Target, a cyclophilin TM1367-like domain-containing protein: MKKIQLQVNEHCLQAILYDTPAGQAIWDSLPISSKGNIWGEEIYFSIAADVNMENDTEIVEEGDLAYWPPGSAFCIFYGLTPVSAQGEIRPASAVEVVGKITDDFHRLKEVIGLPKVVVSRVD

Starting minibinder: QYTLEDYREQHEFFKLRLRSVIESYLKKASSGGSSSEKSVEAAAEAISKLRSEFLERRKRFLEALESQ

Predicted structure:
């Protein structure tokens, strides 16, 4: 289990990356700093990590961190996306869940525009 | 703080997401069956919402350029 910090503008949240090949690849690429793109209640941005998906899903949960291959993107899910169905949070297409937020993330719903995002290891 | 480059990057990512949703829908539709009918309706609603969002983002960006 790999502890990380997500900084989204002034919000700092504790999170973890799973001990999977995808989680390891992202961990090895940290720290990452980027402008985030908002899509419903999801923030995503391209990362340089070379990630091969092993287990993809078309349904995620609030607080999930995922990798989205079409954009080589790190994704932070904190609510419903524009393509979600009742009772299900759906990414744009299949993702691999690589971690989760372990902190209260409800304030992420207040974030607009192109937030500054920093992902870093917590040793 | 938005720059023109920030808007272009956001726009390109939104187009990629729209394409990904459409491709996912087409893949499910080619599988056939009655479950594909529910997938078609859900995808159509999602695409309609994404088109509306795309047009609104484009409108706001163009208005920002004109005001400057």
């Amino acid at each position: 289990m790999k502890k990380i910090q997500l900084q989204v503008n002034e919000h700092c949240l504790q999170a973890i990356l799973y001990d999977t090949p995808a989680g390891q690849a992202i961990w090895d690429s940290l720290p990452i700093s980027s402008k985030g793109n908002i899509w419903g209640e999801e923030i995503y941005f391209s990362i340089a990590a070379d990630v091969n998906m092993e287990n993809d899903t078309e349904i995620v949960e609030e607080g999930d961190l995922a990798y989205w291959p079409p954009g080589s993107a790190f994704c932070i899910f904190y609510g419903l996306t524009p393509v979600s169905a009742q009772g299900e949070i759906r990414p744009a297409s299949a993702v691999e869940v690589v971690g989760k937020i372990t902190d209260d993330f409800h304030r992420l719903k207040e974030v607009i525009g192109l937030p500054k995002v920093v992902v870093s290891r917590v040793d | 703080q938005y720059t023109l480059e920030d808007y272009r990057e956001q726009h390109e990512f939104f187009k990629l997401r729209l394409r990904s949703v459409i491709e996912s829908y087409l893949k499910k539709a080619s599988s056939g069956g009655s479950s594909s009918e529910k997938s078609v309706e859900a995808a159509a609603e999602a695409i309609s919402k994404l088109r509306s969002e795309f047009l609104e983002r484009r409108k706001r960006f163009l208005e920002a350029l004109e005001s400057q």

All structures and outcomes here come from computational prediction, and none has been measured in an experiment.

## Variant 1: L16H

L16, on the binder's first helix, rests against the target's W68 and P70. Predicted binding for the L16H variant shows a loss relative to the reference, meaning the best design so far, here the starting one. The model cannot place this variant reliably, but a polar histidine is probably a poorer partner than leucine for those largely nonpolar rings.

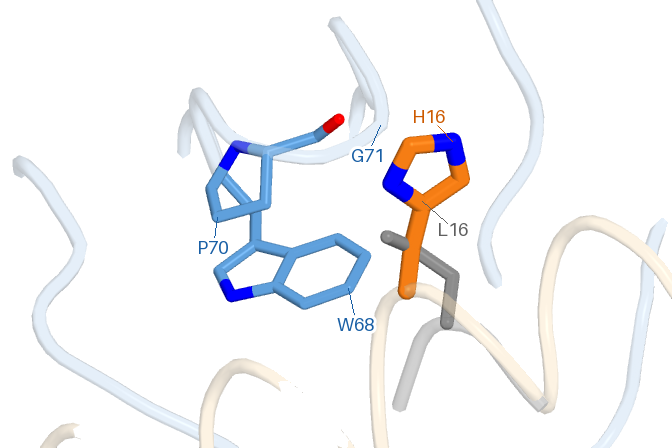
L16H near the target's W68, P70 and G71, with the old side chain gray, the new one orange and target residues blue. Throughout, dashed lines are the polar contacts of just the one model drawn; the text counts only contacts that most of the models share.

## Variant 2: K49R

K49, on the binder's second helix, only grazes the target's loop residue P82. Per the model, binding after K49R moves neither up nor down. Arginine keeps the positive charge and adds a hydrogen bond to the P82 backbone, which may do little more than replace a bond to water. The swap is not kept.

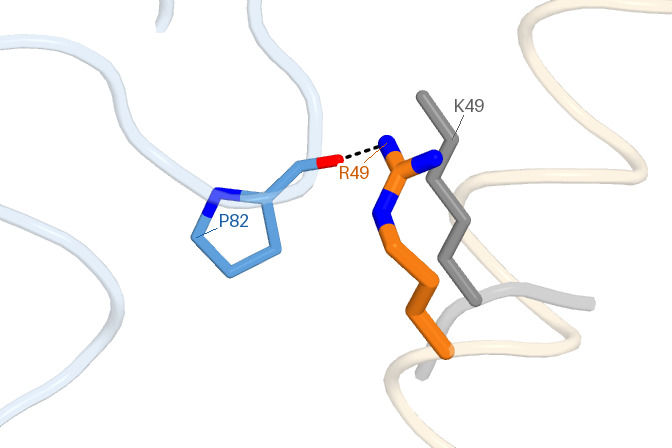
K49R beside the target's P82.

## Variant 3: F14L

The binder's F14, on the first helix, has no consistent contact with the target. In the modelled complex, the F14L variant binds about as favorably as the reference. Its pose is uncertain, so this only hints that the aromatic ring is dispensable here. Phenylalanine stays.

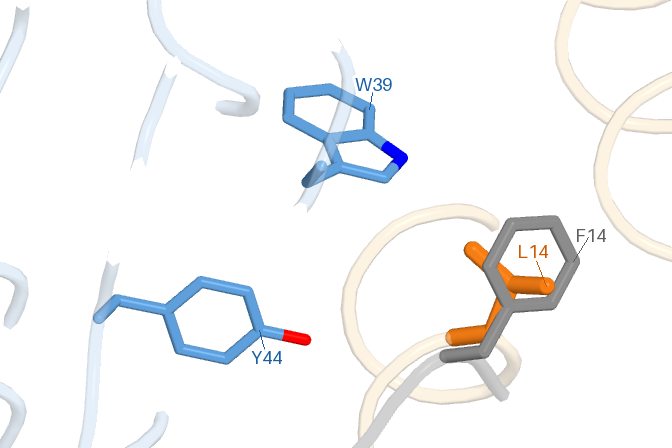
F14L with the target's W39 and Y44.

## Variant 4: R17W+L50F

The binder's R17, on the first helix, lies against the target's W39, Y44, W68 and A92 and forms a salt bridge with E42. The binder's L50 meets W39 from the second helix. For R17W+L50F, the computed result is a loss in binding.

No dependable pose emerges. Two added aromatic side chains may crowd the space around W39, but neither swap can be blamed alone.

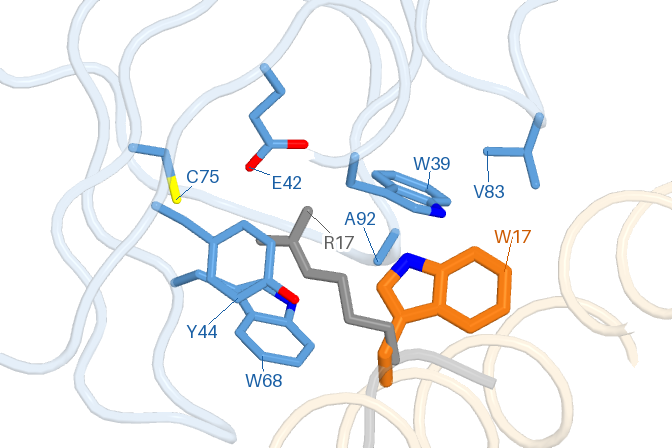
R17W among target residues including W39, E42, Y44 and W68.

## Variant 5: Y2I+S20A

Y2, in the binder's opening loop, contacts the target's L114, while S20, on the first helix, contacts the target's W68. Predicted binding after Y2I+S20A stays about level, and the reference is unchanged. I2 still meets L114, and A20 brushes the target's W68, A92 and S93. Another hydrophobic side chain seems able to stand in for tyrosine, although the swaps could be offsetting each other.

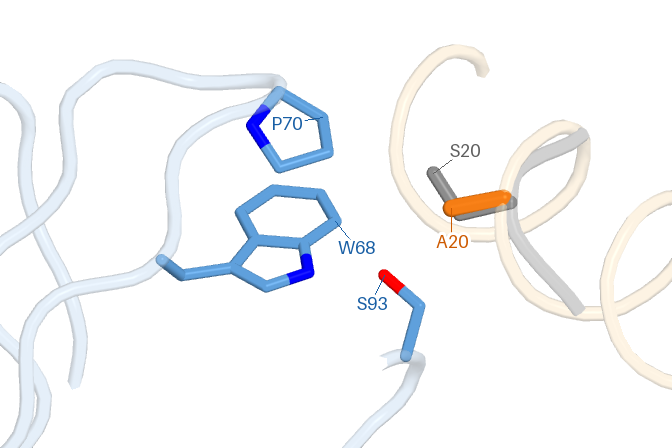
S20A near the target's W68, P70 and S93.

## Variant 6: R57S

From the binder's second helix, R57 donates a hydrogen bond to the backbone of the target's I38. In the modelled complex, the R57S variant binds about as well as the reference. The short serine has no lasting target contact, and the binder's L16 also loses the target's P70. Neither interaction appears essential, though with no gain from the swap, R57 stays.

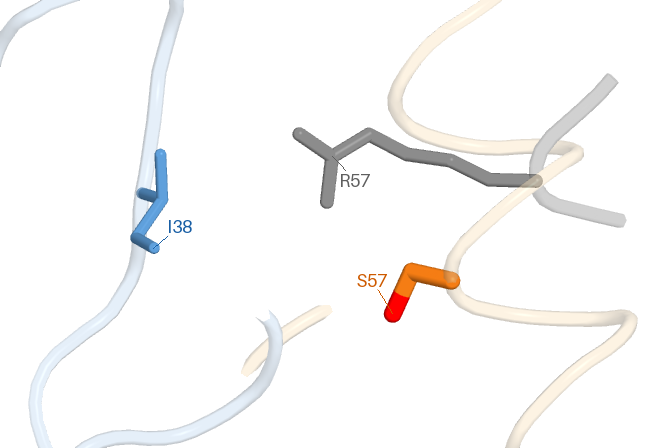
R57S beside the target's I38.

## Variant 7: E53L

The binder's E53, on the second helix, makes only glancing contact with the target's W39. For E53L, the binding prediction is parity with the reference. Leucine settles against the target's P82, a chemically reasonable pairing that may bury too little surface to matter. It is not carried forward.

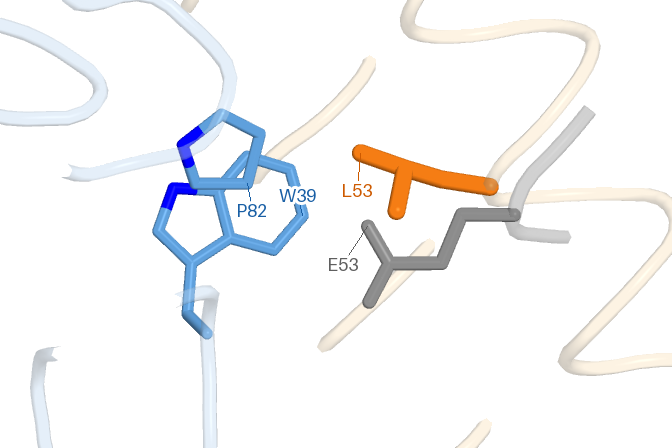
E53L with the target's W39 and P82.

## Variant 8: F13L+F14L

On the binder's first helix, F13 sits against the target's Y44, S46 and G71, while F14 has no regular partner. Per the model, binding after F13L+F14L is essentially unmoved, so the reference stands.

L13 keeps Y44 and G71 but loses S46, and L14 remains unengaged. The binder's L16 also parts from the target's W68 and P70, and its R57 loses the bond to I38. The contacts do not explain why these losses cost so little.

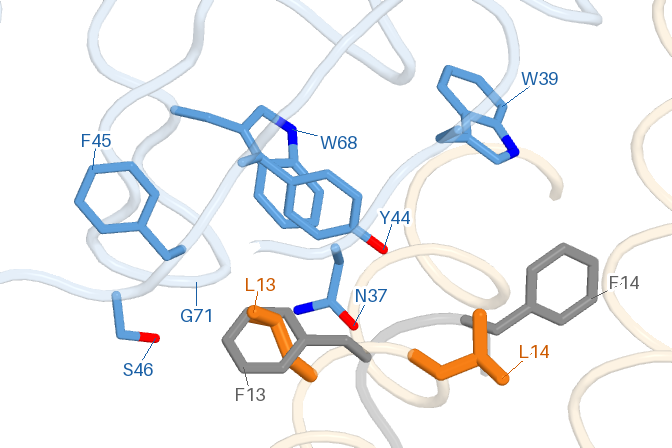
F13L+F14L among target residues including W39, Y44, S46 and G71.

## Variant 9: K28E+K49F

The binder's K28, on the first helix, forms a salt bridge with the target's E58 but also lies near its positively charged R90. The binder's K49 skims the target's P82. The K28E+K49F variant is predicted to bind about as favorably as the reference and is not adopted.

Its contacts cannot be assigned with confidence. Reversing a charge between acidic and basic neighbors may simply exchange one attraction and one repulsion for another of each.

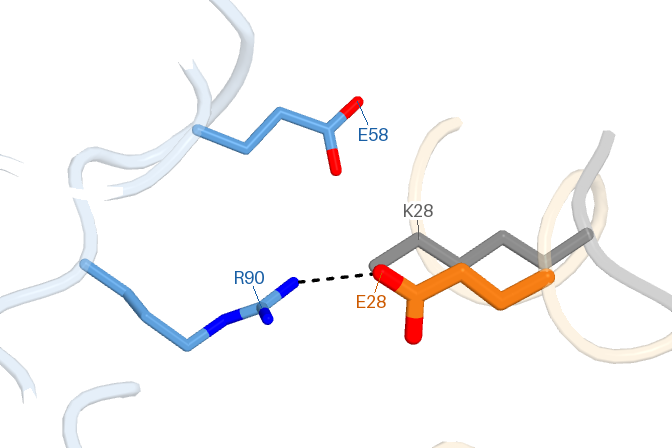
K28E with the target's E58 and R90.

## Variant 10: S20D

The binder's small, neutral S20 lies against the target's W68. When binding is modelled for S20D, the result is a loss relative to the reference. There is no trustworthy pose to inspect. A likely cost is that aspartate must shed water to sit beside the tryptophan, which offers little to compensate a negative charge.

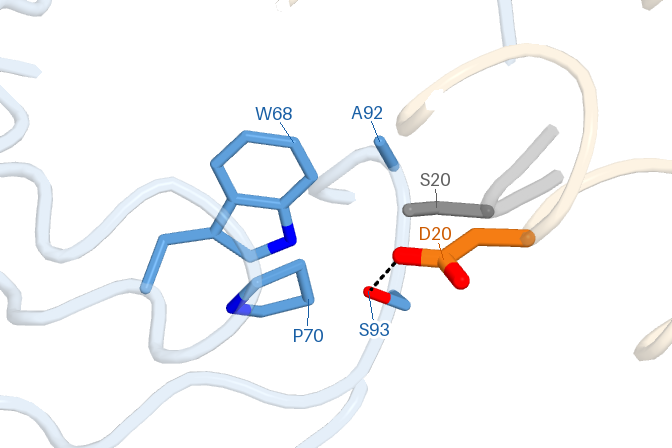
S20D near the target's W68, P70, A92 and S93.

## Variant 11: R17I

This swap replaces the binder's arginine that pairs with the target's E42 and lies along W39, Y44, W68 and A92. Per the model, binding after R17I moves sharply upward, and this variant becomes the reference.

I17 contacts W39 and Y44. The salt bridge is gone, as are the contact of the binder's A46 with the target's V83 and the hydrogen bond from R57 to the target's I38. Fewer contacts can thus accompany a better prediction. Probably the salt bridge does not repay the cost of burying arginine among aromatic rings, whereas a compact hydrophobic side chain is readily buried there.

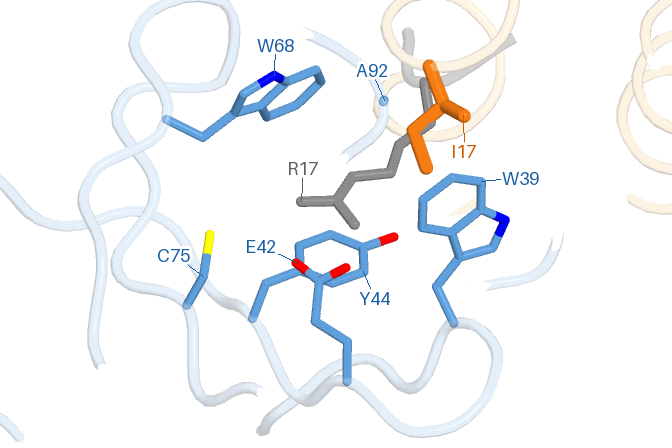
R17I among target residues including W39, E42, Y44 and W68.

## Variant 12: D6Y+F14Y

In the new reference, the binder's D6, on the first helix, touches the target's K35 and L114 and forms a salt bridge with K35. The binder's F14 now reaches the target's W39. For D6Y+F14Y, the computed result is a large loss in binding.

Y6 retains only L114, Y14 still meets W39, and the binder's Y2 loses L114. Breaking the salt bridge and displacing Y2 are plausible causes, but the added hydroxyl at position 14 could also contribute.

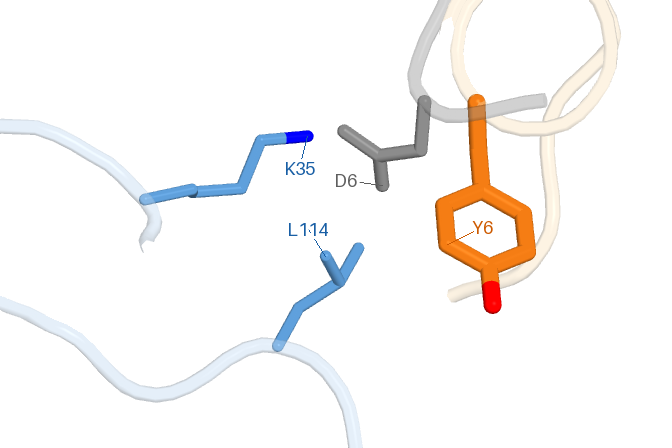
D6Y with the target's K35 and L114.

## Variant 13: A46K

A46, on the binder's second helix, no longer has a stable target contact. In the modelled complex, the A46K variant binds more favorably than the reference, and the swap is carried forward with R17I.

K46 lies against the target's V83 and forms a hydrogen bond to the backbone of S84. Lysine's reach probably helps: its hydrocarbon stem can cover the valine while its amino group finds a carbonyl in the same loop.

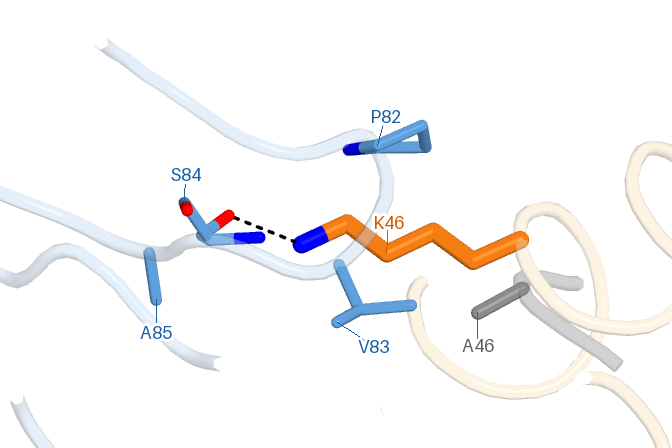
A46K beside the target's P82, V83, S84 and A85.

## Variant 14: F13H

The binder's F13 now rests on the target's Y44 and G71. Predicted binding after F13H moves downward. Histidine keeps Y44 and gains a hydrogen bond to the target's N37, but loses G71. Since leucine is tolerated here in variant 8, the site seems to value nonpolar contact more than a ring or an extra hydrogen bond.

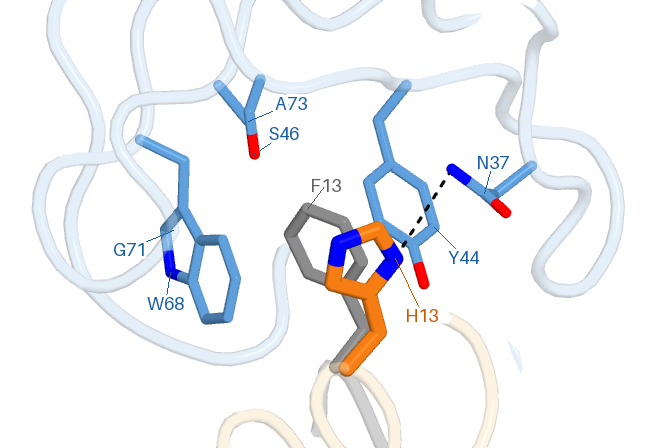
F13H among target residues including N37, Y44 and G71.

## Variant 15: Q1S

Q1, at the tip of the binder's opening loop, lightly touches the target's K35. The Q1S variant is predicted to bind about as favorably as the reference. Serine makes no persistent contact, suggesting that this terminal position contributes little. Glutamine stays.

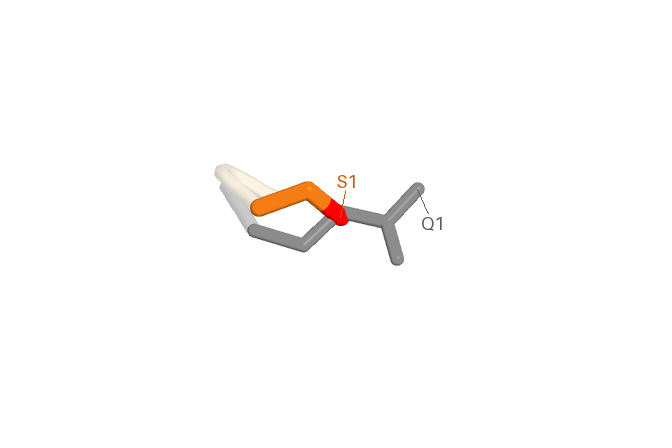
Q1S, with no target residue close enough to be drawn.

## Variant 16: Y2F+I17W

The binder's Y2 leans on the target's L114, and its I17 on the target's W39. Modelled binding for Y2F+I17W shows a large loss relative to the reference.

The model finds no convincing arrangement for the complex. Both variants with tryptophan at position 17 fare worse, which suggests it is too bulky for the site. Each carries a second swap, however, so removing the Y2 hydroxyl may matter here too.

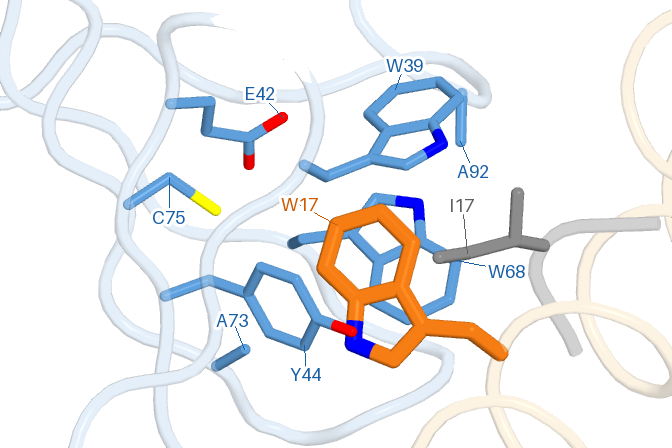
I17W among target residues including W39, Y44, W68 and A92.

## Variant 17: V21M+E53D

V21, on the binder's first helix, nestles against the target's V83 and A92, while the binder's E53 just reaches the target's W39. Per the model, binding after V21M+E53D falls steeply.

The new contacts are uncertain. Methionine may overfill a space suited to valine, and aspartate generally favors helices less than glutamate does. Either or both could be responsible.

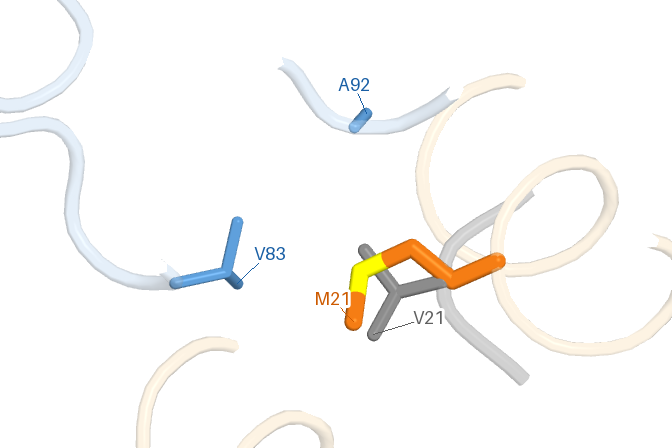
V21M with the target's V83 and A92.

## Variant 18: Q10D+F13M

On the binder's first helix, Q10 has faint contact with the target's N37 and L114, and F13 meets the target's Y44 and G71. In the modelled complex, the Q10D+F13M variant binds more favorably than the reference and replaces it.

D10 sits against L114, and M13 spans the target's Y44, F45, S46 and G71. Elsewhere, the binder's Y2 gains contact with the target's G113 and a hydrogen bond to the L114 backbone, its I17 regains Y44, and its D6 loses L114. Flexible methionine may follow this surface better than a rigid ring, but the credit belongs to the pair.

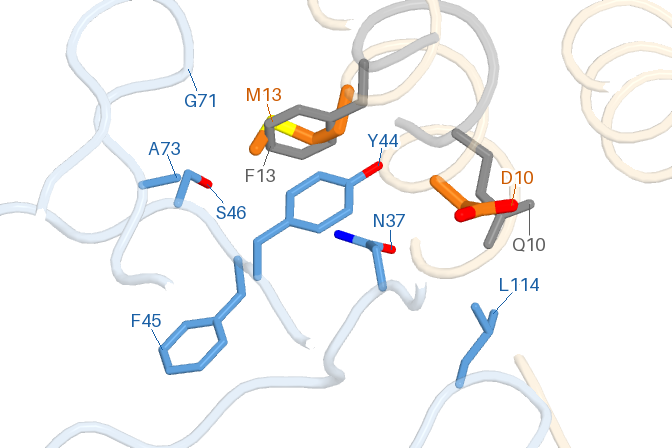
Q10D+F13M among target residues including Y44, F45, S46, G71 and L114.

## Variant 19: S20A

The binder's S20 now sits against the target's A92. For S20A alone, predicted binding is on a par with the reference. Alanine keeps the same contact, so the hydroxyl seems unnecessary when the side chain remains small and uncharged. Serine stays.

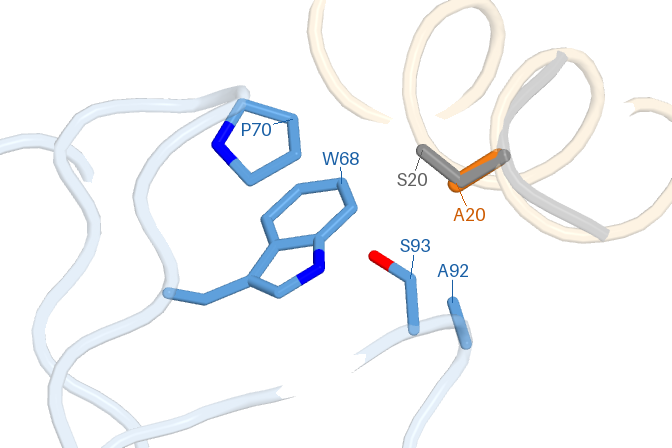
S20A with the target's W68, P70, A92 and S93.

## What the target asks of a binder

The best design carries Q10D+F13M+R17I+A46K. It is predicted to bind far better than the starting design, with a confidently modelled interface.

Final sequence: QYTLEDYREDHEMFKLILRSVIESYLKKASSGGSSSEKSVEAAAEKISKLRSEFLERRKRFLEALESQ

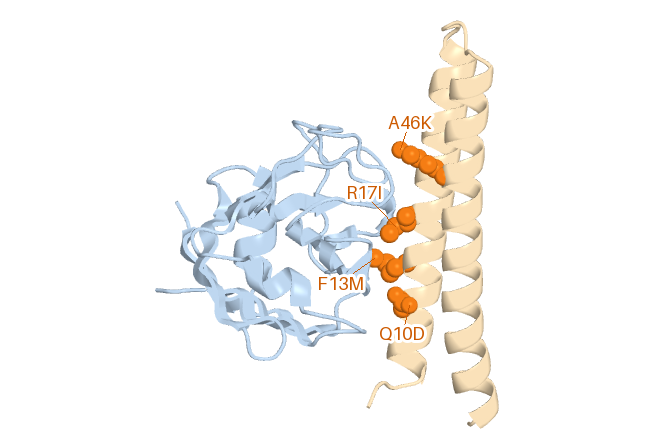
The whole final complex, with the target pale blue, the binder pale orange and side chains that differ from the start as orange spheres.

The predictions favor a hydrophobic face on the binder's first helix, laid across the target's strand residues W39, Y44 and W68. Position 17 gives the clearest lesson: isoleucine, which finally touches all three and A92, is strongly preferred to arginine, even at the price of a salt bridge. Position 13 suits a nonpolar side chain, with methionine in the best design. The binder's F14, L16, V21 and L50 complete this patch, and position 20 accepts small, neutral serine or alanine.

Around that core, the favored design places Y2, Y7 and D10 against the target's L114 and pairs D6 with the target's K35. Lysine is preferred to alanine at binder position 46, although its loop contacts are not among those of the final complex. Arginine hydrogen bonds from positions 49 and 57 make little predicted difference.

The predictions argue against histidine at binder positions 13 and 16 and aspartate at 20. With less certainty, because the evidence comes from paired swaps, they also discourage tryptophan at 17, methionine at 21 and giving up the D6 salt bridge.